# Reshaping a nanobody against an S4 domain protein

How does a binder grip a surface where oily and polar side chains lie side by side? Our target, an RNA-binding S4 domain protein from Hyphomicrobiales, offers hydrophobic strands bordered by amides, acids and exposed backbone. Covering the carbon is useful, but any polar group buried along the way needs a partner.

Here is the target: MTERQRLDKWLWFARVVKTRTLAARLVTDGHVRLNSQKVTTPAKPIGAGDILTIALETKVRVLRVVAPGLRRGGYPEAKLLFEELTEDDAAVTKIPLEP

And here is the starting nanobody: EVQLVESGGGLVQPGGSLRLSCAASGRIYNFGLLGWYRQAPGKGRELVAGIRTAGGGTGYADSVKGRFTISRDNAKNTLYLQMNSLRPEDTAVYYCAFILMIEFGPYKFRYFYWGQGTLVTVSS

This is the structural model for those sequences.
């Protein structure tokens, strides 16, 4: 069973932003992508496996959703809701790809 | 979580052929690249061939063009590398990889999922 949760609520539960109002605004202002596509609907359902790209004022975060939240808890609880992805370029040799 | 399991490696004579397979499980996103990398002894890991998960565009390292063919069976979530006209310099551990490719303005993220590797030895 795949449980879905509103994007704005999830962002708040995951402590990506300080308030739910800021979460909704972040989404409506076009600062969030869901699976590489811009999303502007704060109520957009998301679930485990979804990739979020989040443009914050000073940084960009890439999060893989692990679970819906139950409440806005502390950081240890919030960290369980996602896996943060980081850049890794160590083994890559670029080659041209045909369309 | 994406998991990749390679198979098909082995010992083959120069001029021979070998087909590598990679069984992928989990969610393969359409904003990425499935690829074969190889690492020869004492050398770095290099991309040999890749196929885009959206649109299926392919690319090859110059050293293997015309000899290697990458293909994908989306229904089976399986990536293949057909290797023909093998040479001793193709000897390496071959890795299946899925590369998440995420861009946001000037920011570029690449995240790798790797298989365990399969050894290919080309020798008389």
């Amino acid at each position: 069973m795949t449980e879905r949760q509103r994007l704005d609520k999830w962002l708040w539960f995951a402590r990506v932003v300080k308030t739910r109002t800021l979460a909704a605004r972040l989404v409506t202002d076009g600062h969030v992508r869901l699976n590489s596509q811009k999303v502007t609907t704060p109520a957009k359902p998301i679930g485990a496996g979804d990739i979020l790209t989040i443009a914050l004022e000073t940084k960009v975060r890439v999060l893989r959703v692990v679970a819906p939240g139950l409440r806005r808890g502390g950081y240890p609880e919030a960290k369980l809701l996602f896996e943060e992805l980081t850049e890794d370029d160590a083994a890559v040799t670029k080659i041209p790809l045909e369309p | 979580e994406v998991q990749l399991v390679e198979s098909g490696g082995g010992l083959v004579q120069p001029g021979g052929s070998l087909r590598l397979s990679c069984a992928a499980s989990g969610r393969i996103y359409n904003f990425g690249l499935l690829g074969w990398y190889r690492q020869a002894p004492g050398k770095g890991r290099e991309l040999v061939a890749g196929i885009r998960t959206a649109g299926g565009g392919t690319g090859y390292a110059d050293s293997v063009k015309g000899r290697f063919t990458i293909s994908r069976d989306n229904a089976k979530n399986t990536l293949y590398l057909q290797m023909n006209s093998l040479r001793p310099e193709d000897t390496a551990v071959y890795y299946c990889a899925f590369i998440l490719m995420i861009e946001f303005g000037p920011y570029k993220f690449r995240y790798f999922y790797w298989g365990q590797g399969t050894l290919v030895t080309v020798s008389s």

Every structure and binding effect here comes from computation, and none from experiment. Numbering is sequential along each chain, with no antibody scheme. Each round makes two replacements in the parent, the best design so far, and keeps them only if it improves.

## F109Y and R110L

In CDR3, F109 rests on target V60, V62 and E87, while R110 grazes target T86–D88. Replacing them is predicted to weaken binding greatly, leaving no reliable pose. A hydroxyl may sit badly against valines, or the acidic loop may miss the arginine.

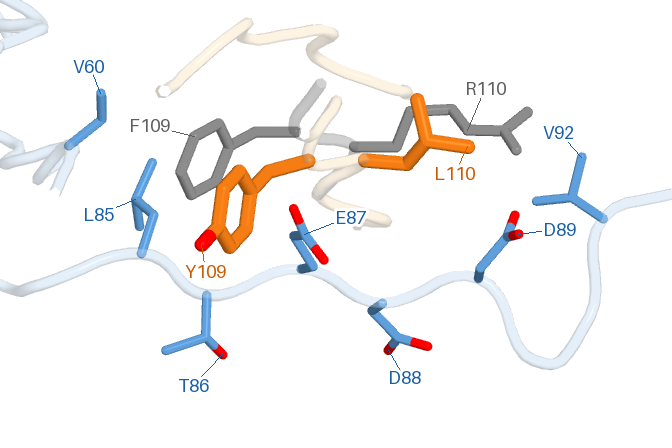
F109Y and R110L laid onto the parent's pose near target V60 and E87, with old side chains gray, new ones orange and target residues blue. Dashes in these pictures mark polar contacts in a single prediction; the discussion ignores those that don't recur across predictions.

## K108H and R110M

K108 and R110 both brush target E87. Computed binding falls steeply, and the pose becomes uncertain. Removing positive charge beside an acidic loop is a plausible cause.

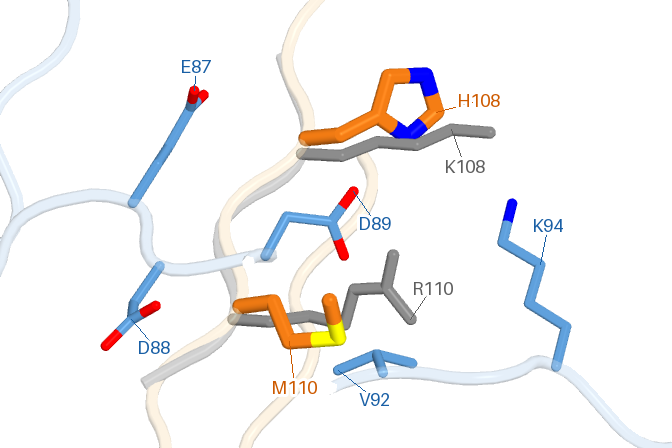
K108H and R110M laid onto the parent's pose near target E87, D88 and D89.

## F31Q and G59W

F31, in CDR1, covers target N35, S36 and I51; G59, in CDR2, skims target I95–L97. The pair is predicted to be very harmful. With no dependable pose, we can only suspect the lost ring or crowding by tryptophan.

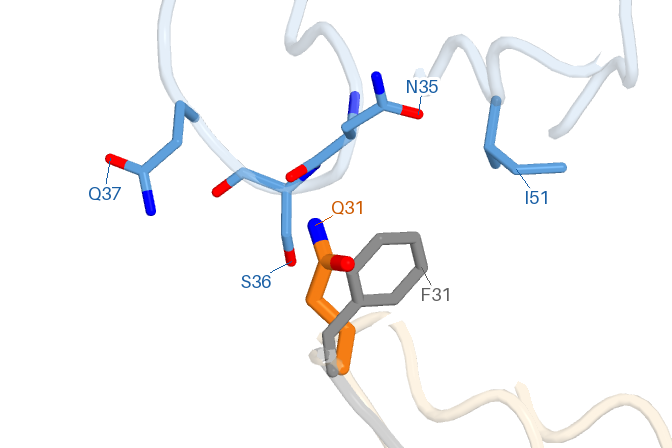
F31Q laid onto the parent's pose beside target N35, S36 and I51.

## A54G and K108P

A54 has no steady partner, and K108 only grazes target E87. These replacements are predicted to be harmless but are not kept. Proline still grazes E87, and neighboring contacts shift. This lysine appears dispensable, which points suspicion toward R110M earlier.

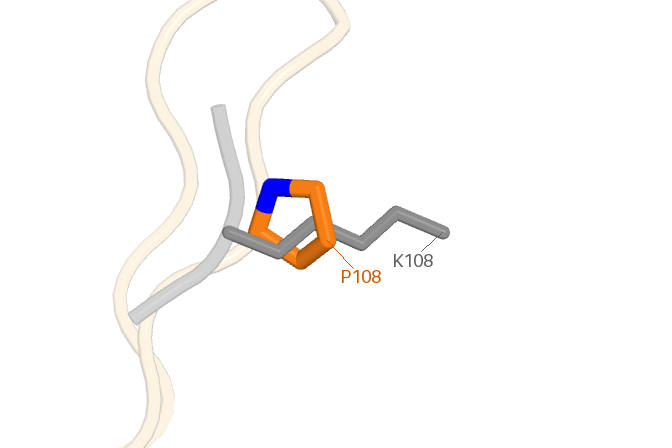
K108P, with no target residue close enough to draw.

## I102N and Y113K

I102 lies against target T53 and V62, while Y113 brushes target R64. Computed binding hardly moves, so the parent stays. N102 hydrogen-bonds to T53, perhaps offsetting lost packing, and K113 makes no lasting contact.

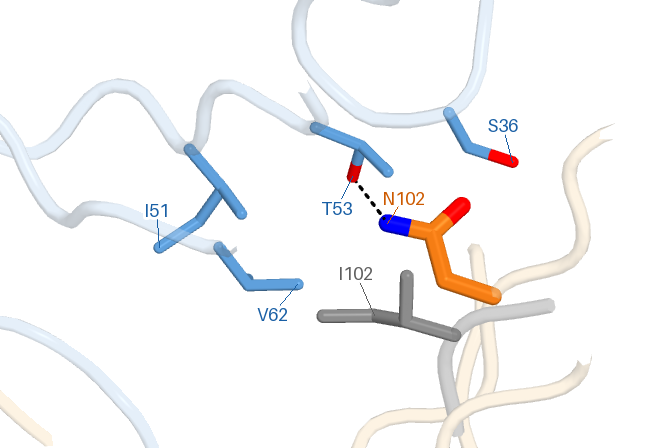
I102N beside target T53 and V62.

## R27Y and F31S

R27 forms a salt bridge with target D50 and a hydrogen bond to the target's G49 backbone; F31 covers target I51. The variant is predicted to bind far more weakly, without a settled pose. Tyrosine lacks the charge and serine the surface, so either could matter.

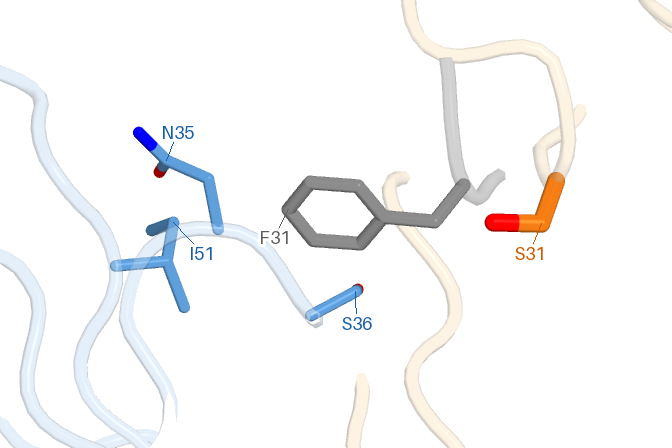
F31S beside target N35, S36 and I51.

## Y29W and F109N

Y29 hydrogen-bonds to the target's G49 backbone and leans on target I51, while F109 covers the target's valines. This pair is expected to reduce affinity sharply. No trustworthy pose emerges, possibly because tryptophan fits differently or asparagine leaves those valines exposed.

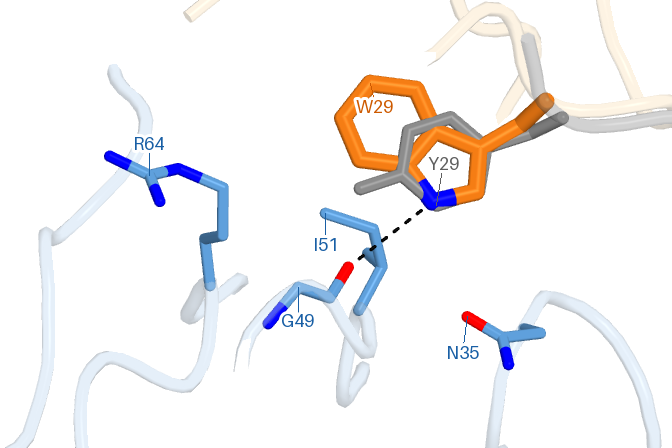
Y29W near target G49 and I51.

## I102D and Y111D

I102 touches target T53 and V62, and Y111 rests on target L85. Computed binding drops drastically, and placement is unreliable. The aspartates would bring negative charge against hydrophobic residues near an acidic loop, probably a costly arrangement.

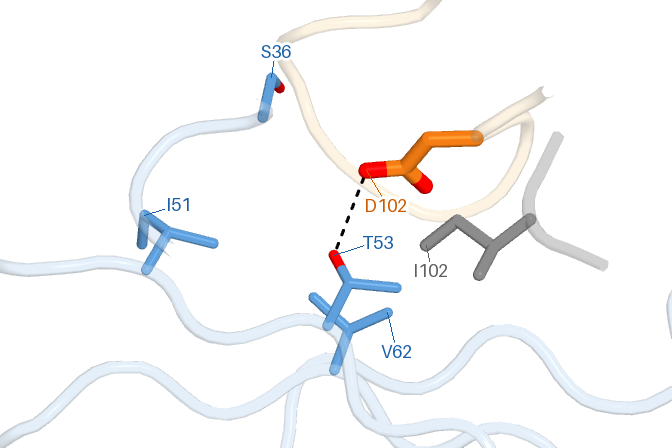
I102D near target I51, T53 and V62.

## T58I and Y107F

T58 shares a backbone hydrogen bond with target E98, and Y107 touches target V60. Together the replacements are predicted to strengthen binding, giving us a new parent. I58 has no steady contact, but F107 spreads across target T53, V60 and V62, and R110's backbone now bonds to target E87. Shedding the hydroxyl may let the ring settle onto the valines, though neither replacement is tested alone.

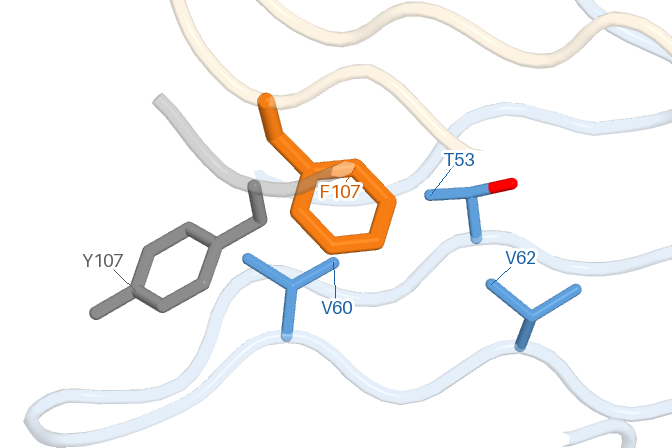
Y107F against target T53, V60 and V62.

## I102P and F104L

I102 now touches target T53, while F104 spans target H31–R33, T53 and A55. The changes are predicted to be severely harmful, with no clear pose. Proline may distort CDR3, and leucine may be too small for that broad patch.

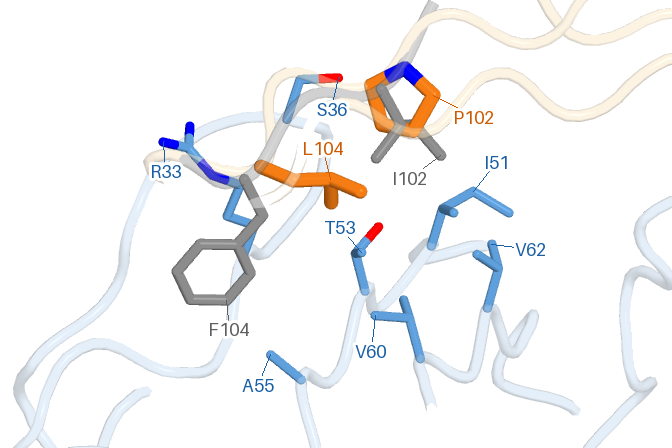
I102P and F104L near target R33, T53 and A55.

## F31Y and Y111T

F31 sits on target N35, S36 and I51, and Y111 on target L85. We get much weaker predicted binding and an unresolved pose. The added hydroxyl at 31 may lack room, or threonine may fall short of L85.

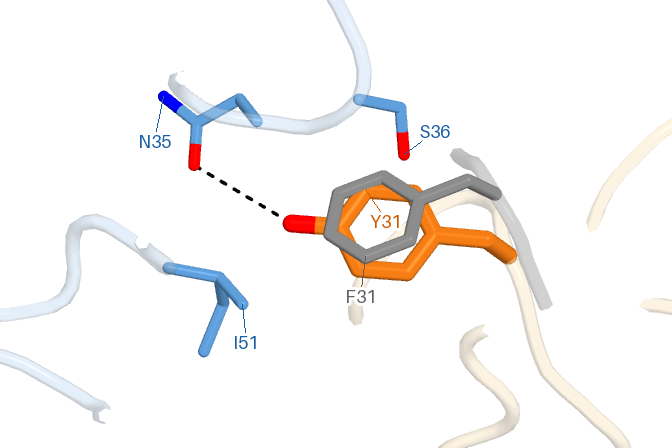
F31Y beside target N35, S36 and I51.

## Y29I and E103Y

Y29 engages target G49 and I51, whereas E103 only brushes target R33. Affinity is expected to fall a long way, and no pose is convincing. Losing either the ring at 29 or the acid near R33 could contribute.

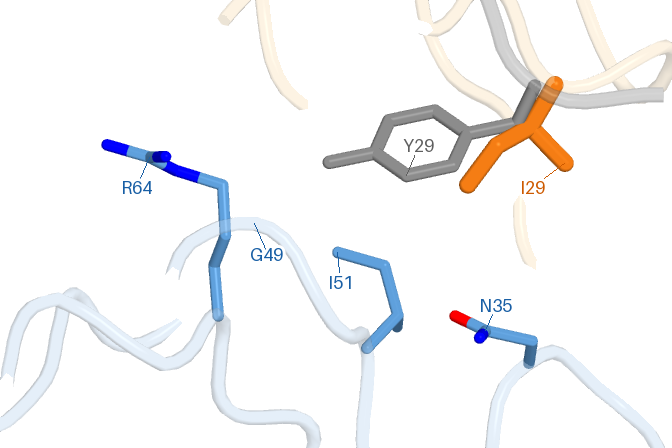
Y29I near target G49 and I51.

## F107I and Y113E

F107 covers target T53, V60 and V62; Y113 grazes target R64. Computed binding goes down heavily, and the pose is lost. Isoleucine remains oily, so a flat ring may be what counts, although the new glutamate could also be responsible.

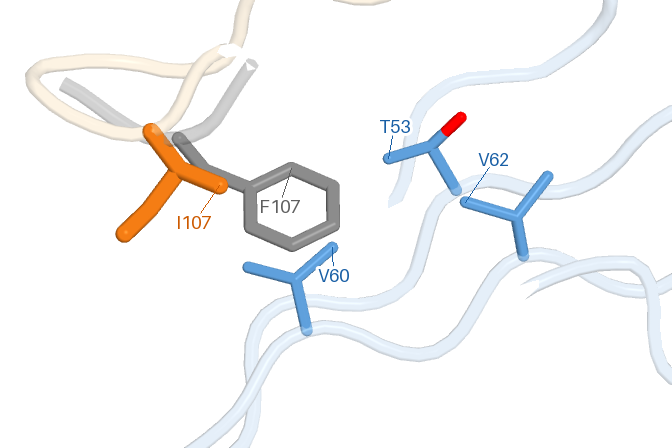
F107I against target T53, V60 and V62.

## R110T and Y111F

R110's backbone bonds to target E87, and Y111 rests on target L85. This variant is predicted to bind more weakly. T110 keeps the bond and F111 extends to target V62, T86 and E87, but F107 loses V62 and F109 loses L85. The rings may compete for one surface, or the arginine's charge may be missed.

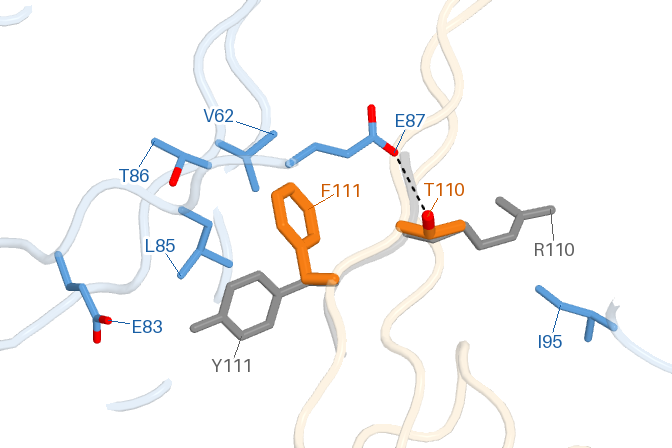
R110T and Y111F near target V62, L85 and E87.

## R27Y and G59A

R27 pairs with target D50, and G59 skims target L97. Computed binding goes down. A59 meets target P96, but Y27 finds no steady partner, and R110's bond to target E87 disappears. The lost salt bridge is a likely contributor.

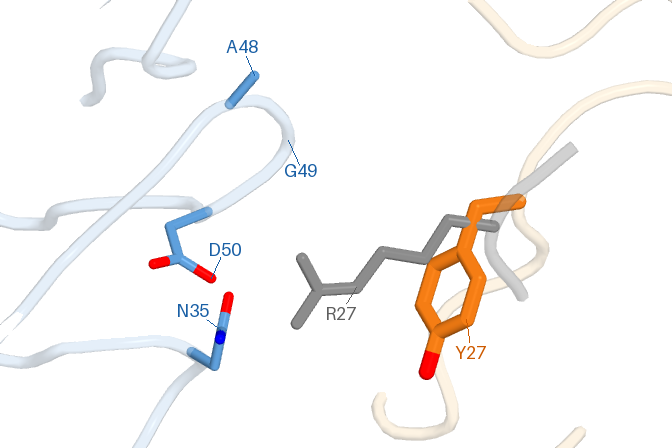
R27Y near target G49 and D50.

## L33I and I58V

L33, in CDR1, touches target L97, while I58 has no regular partner. The pair is predicted to be helpful and becomes the parent. I33 moves onto target P96, and V58 brushes L97. Binder Y37 and R52 gain hydrogen bonds to the backbone of target K94 and L97, respectively, suggesting that the target's tail seats better.

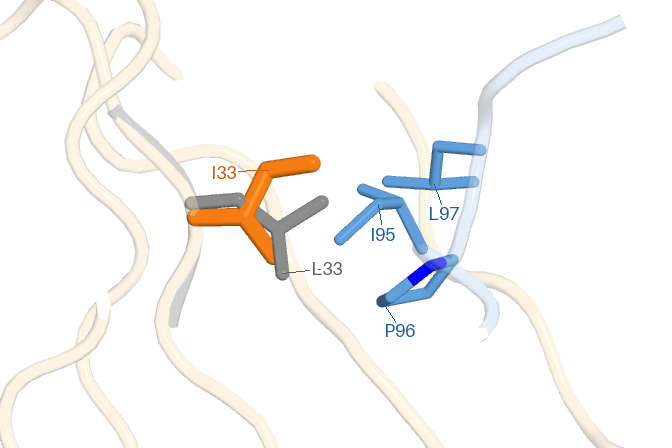
L33I beside target I95, P96 and L97.

## F31Y and F109Y

F31 covers target N35, S36 and I51; F109 now spans target V62 and L85–E87. Tyrosines here are predicted to weaken binding greatly, leaving the pose undefined. Only hydroxyls are added, so at least one site probably cannot fit or satisfy one.

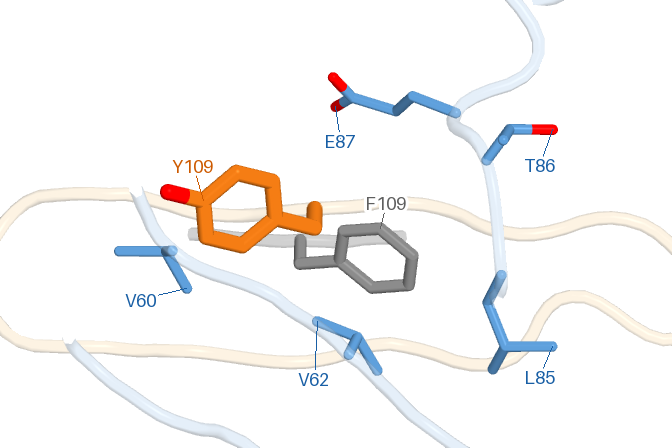
F109Y near target V62, L85 and E87.

## I51L and F107W

The binder's own I51, in CDR2, grazes target L97, and F107 covers target T53, V60 and V62. These replacements are expected to enhance affinity, and both are kept. L51 still only grazes L97, while W107 retains the valines and leaves T53. The larger ring may cover them better, but the contacts alone do not explain the gain.

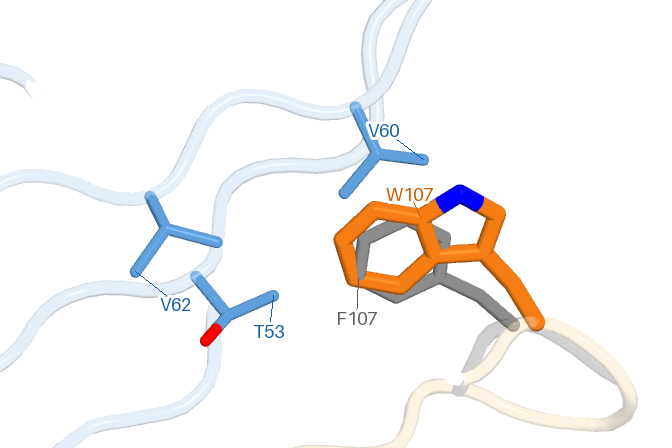
F107W near target T53, V60 and V62.

## What this target wants

That last variant is the best overall. It carries L33I, I51L, T58V and Y107W, and is predicted to bind far more tightly than the start.

Its sequence is: EVQLVESGGGLVQPGGSLRLSCAASGRIYNFGILGWYRQAPGKGRELVAGLRTAGGGVGYADSVKGRFTISRDNAKNTLYLQMNSLRPEDTAVYYCAFILMIEFGPWKFRYFYWGQGTLVTVSS

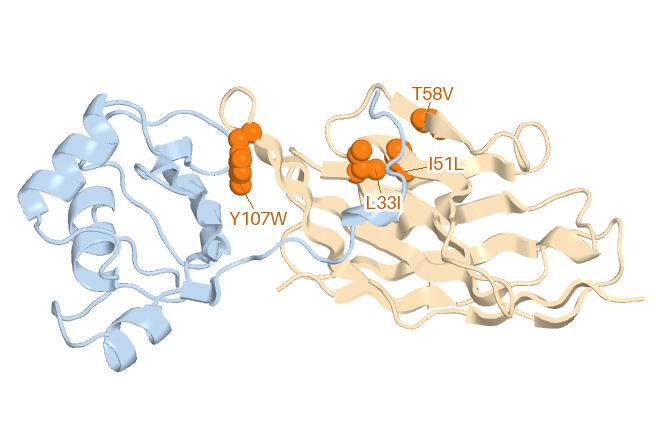
The final complex, with the target pale blue, the binder pale orange and side chains that differ from the start as orange spheres.

Because replacements come in pairs, each lesson is an inference. The predictions favor aromatic rings over the target's strands: Y29 and F31 on target I51, F104 around target T53, tryptophan or phenylalanine at 107 on target V60 and V62, and F109 and Y111 by target L85.

At the edges, they favor R27 opposite target D50, and R110 by the acidic loop, where it finally forms a salt bridge with target E98. Compact aliphatic residues at binder positions 33 and 58 appear to suit the target's tail, letting Y37 and R52 bond to its backbone.

Binder positions 54 and 108 look permissive, and 102 accepts a neutral amide. The predictions argue against hydroxyls at 31 and 109, aspartates at 102 and 111, removing the arginines at 27 and 110, and trading these interface rings for smaller side chains.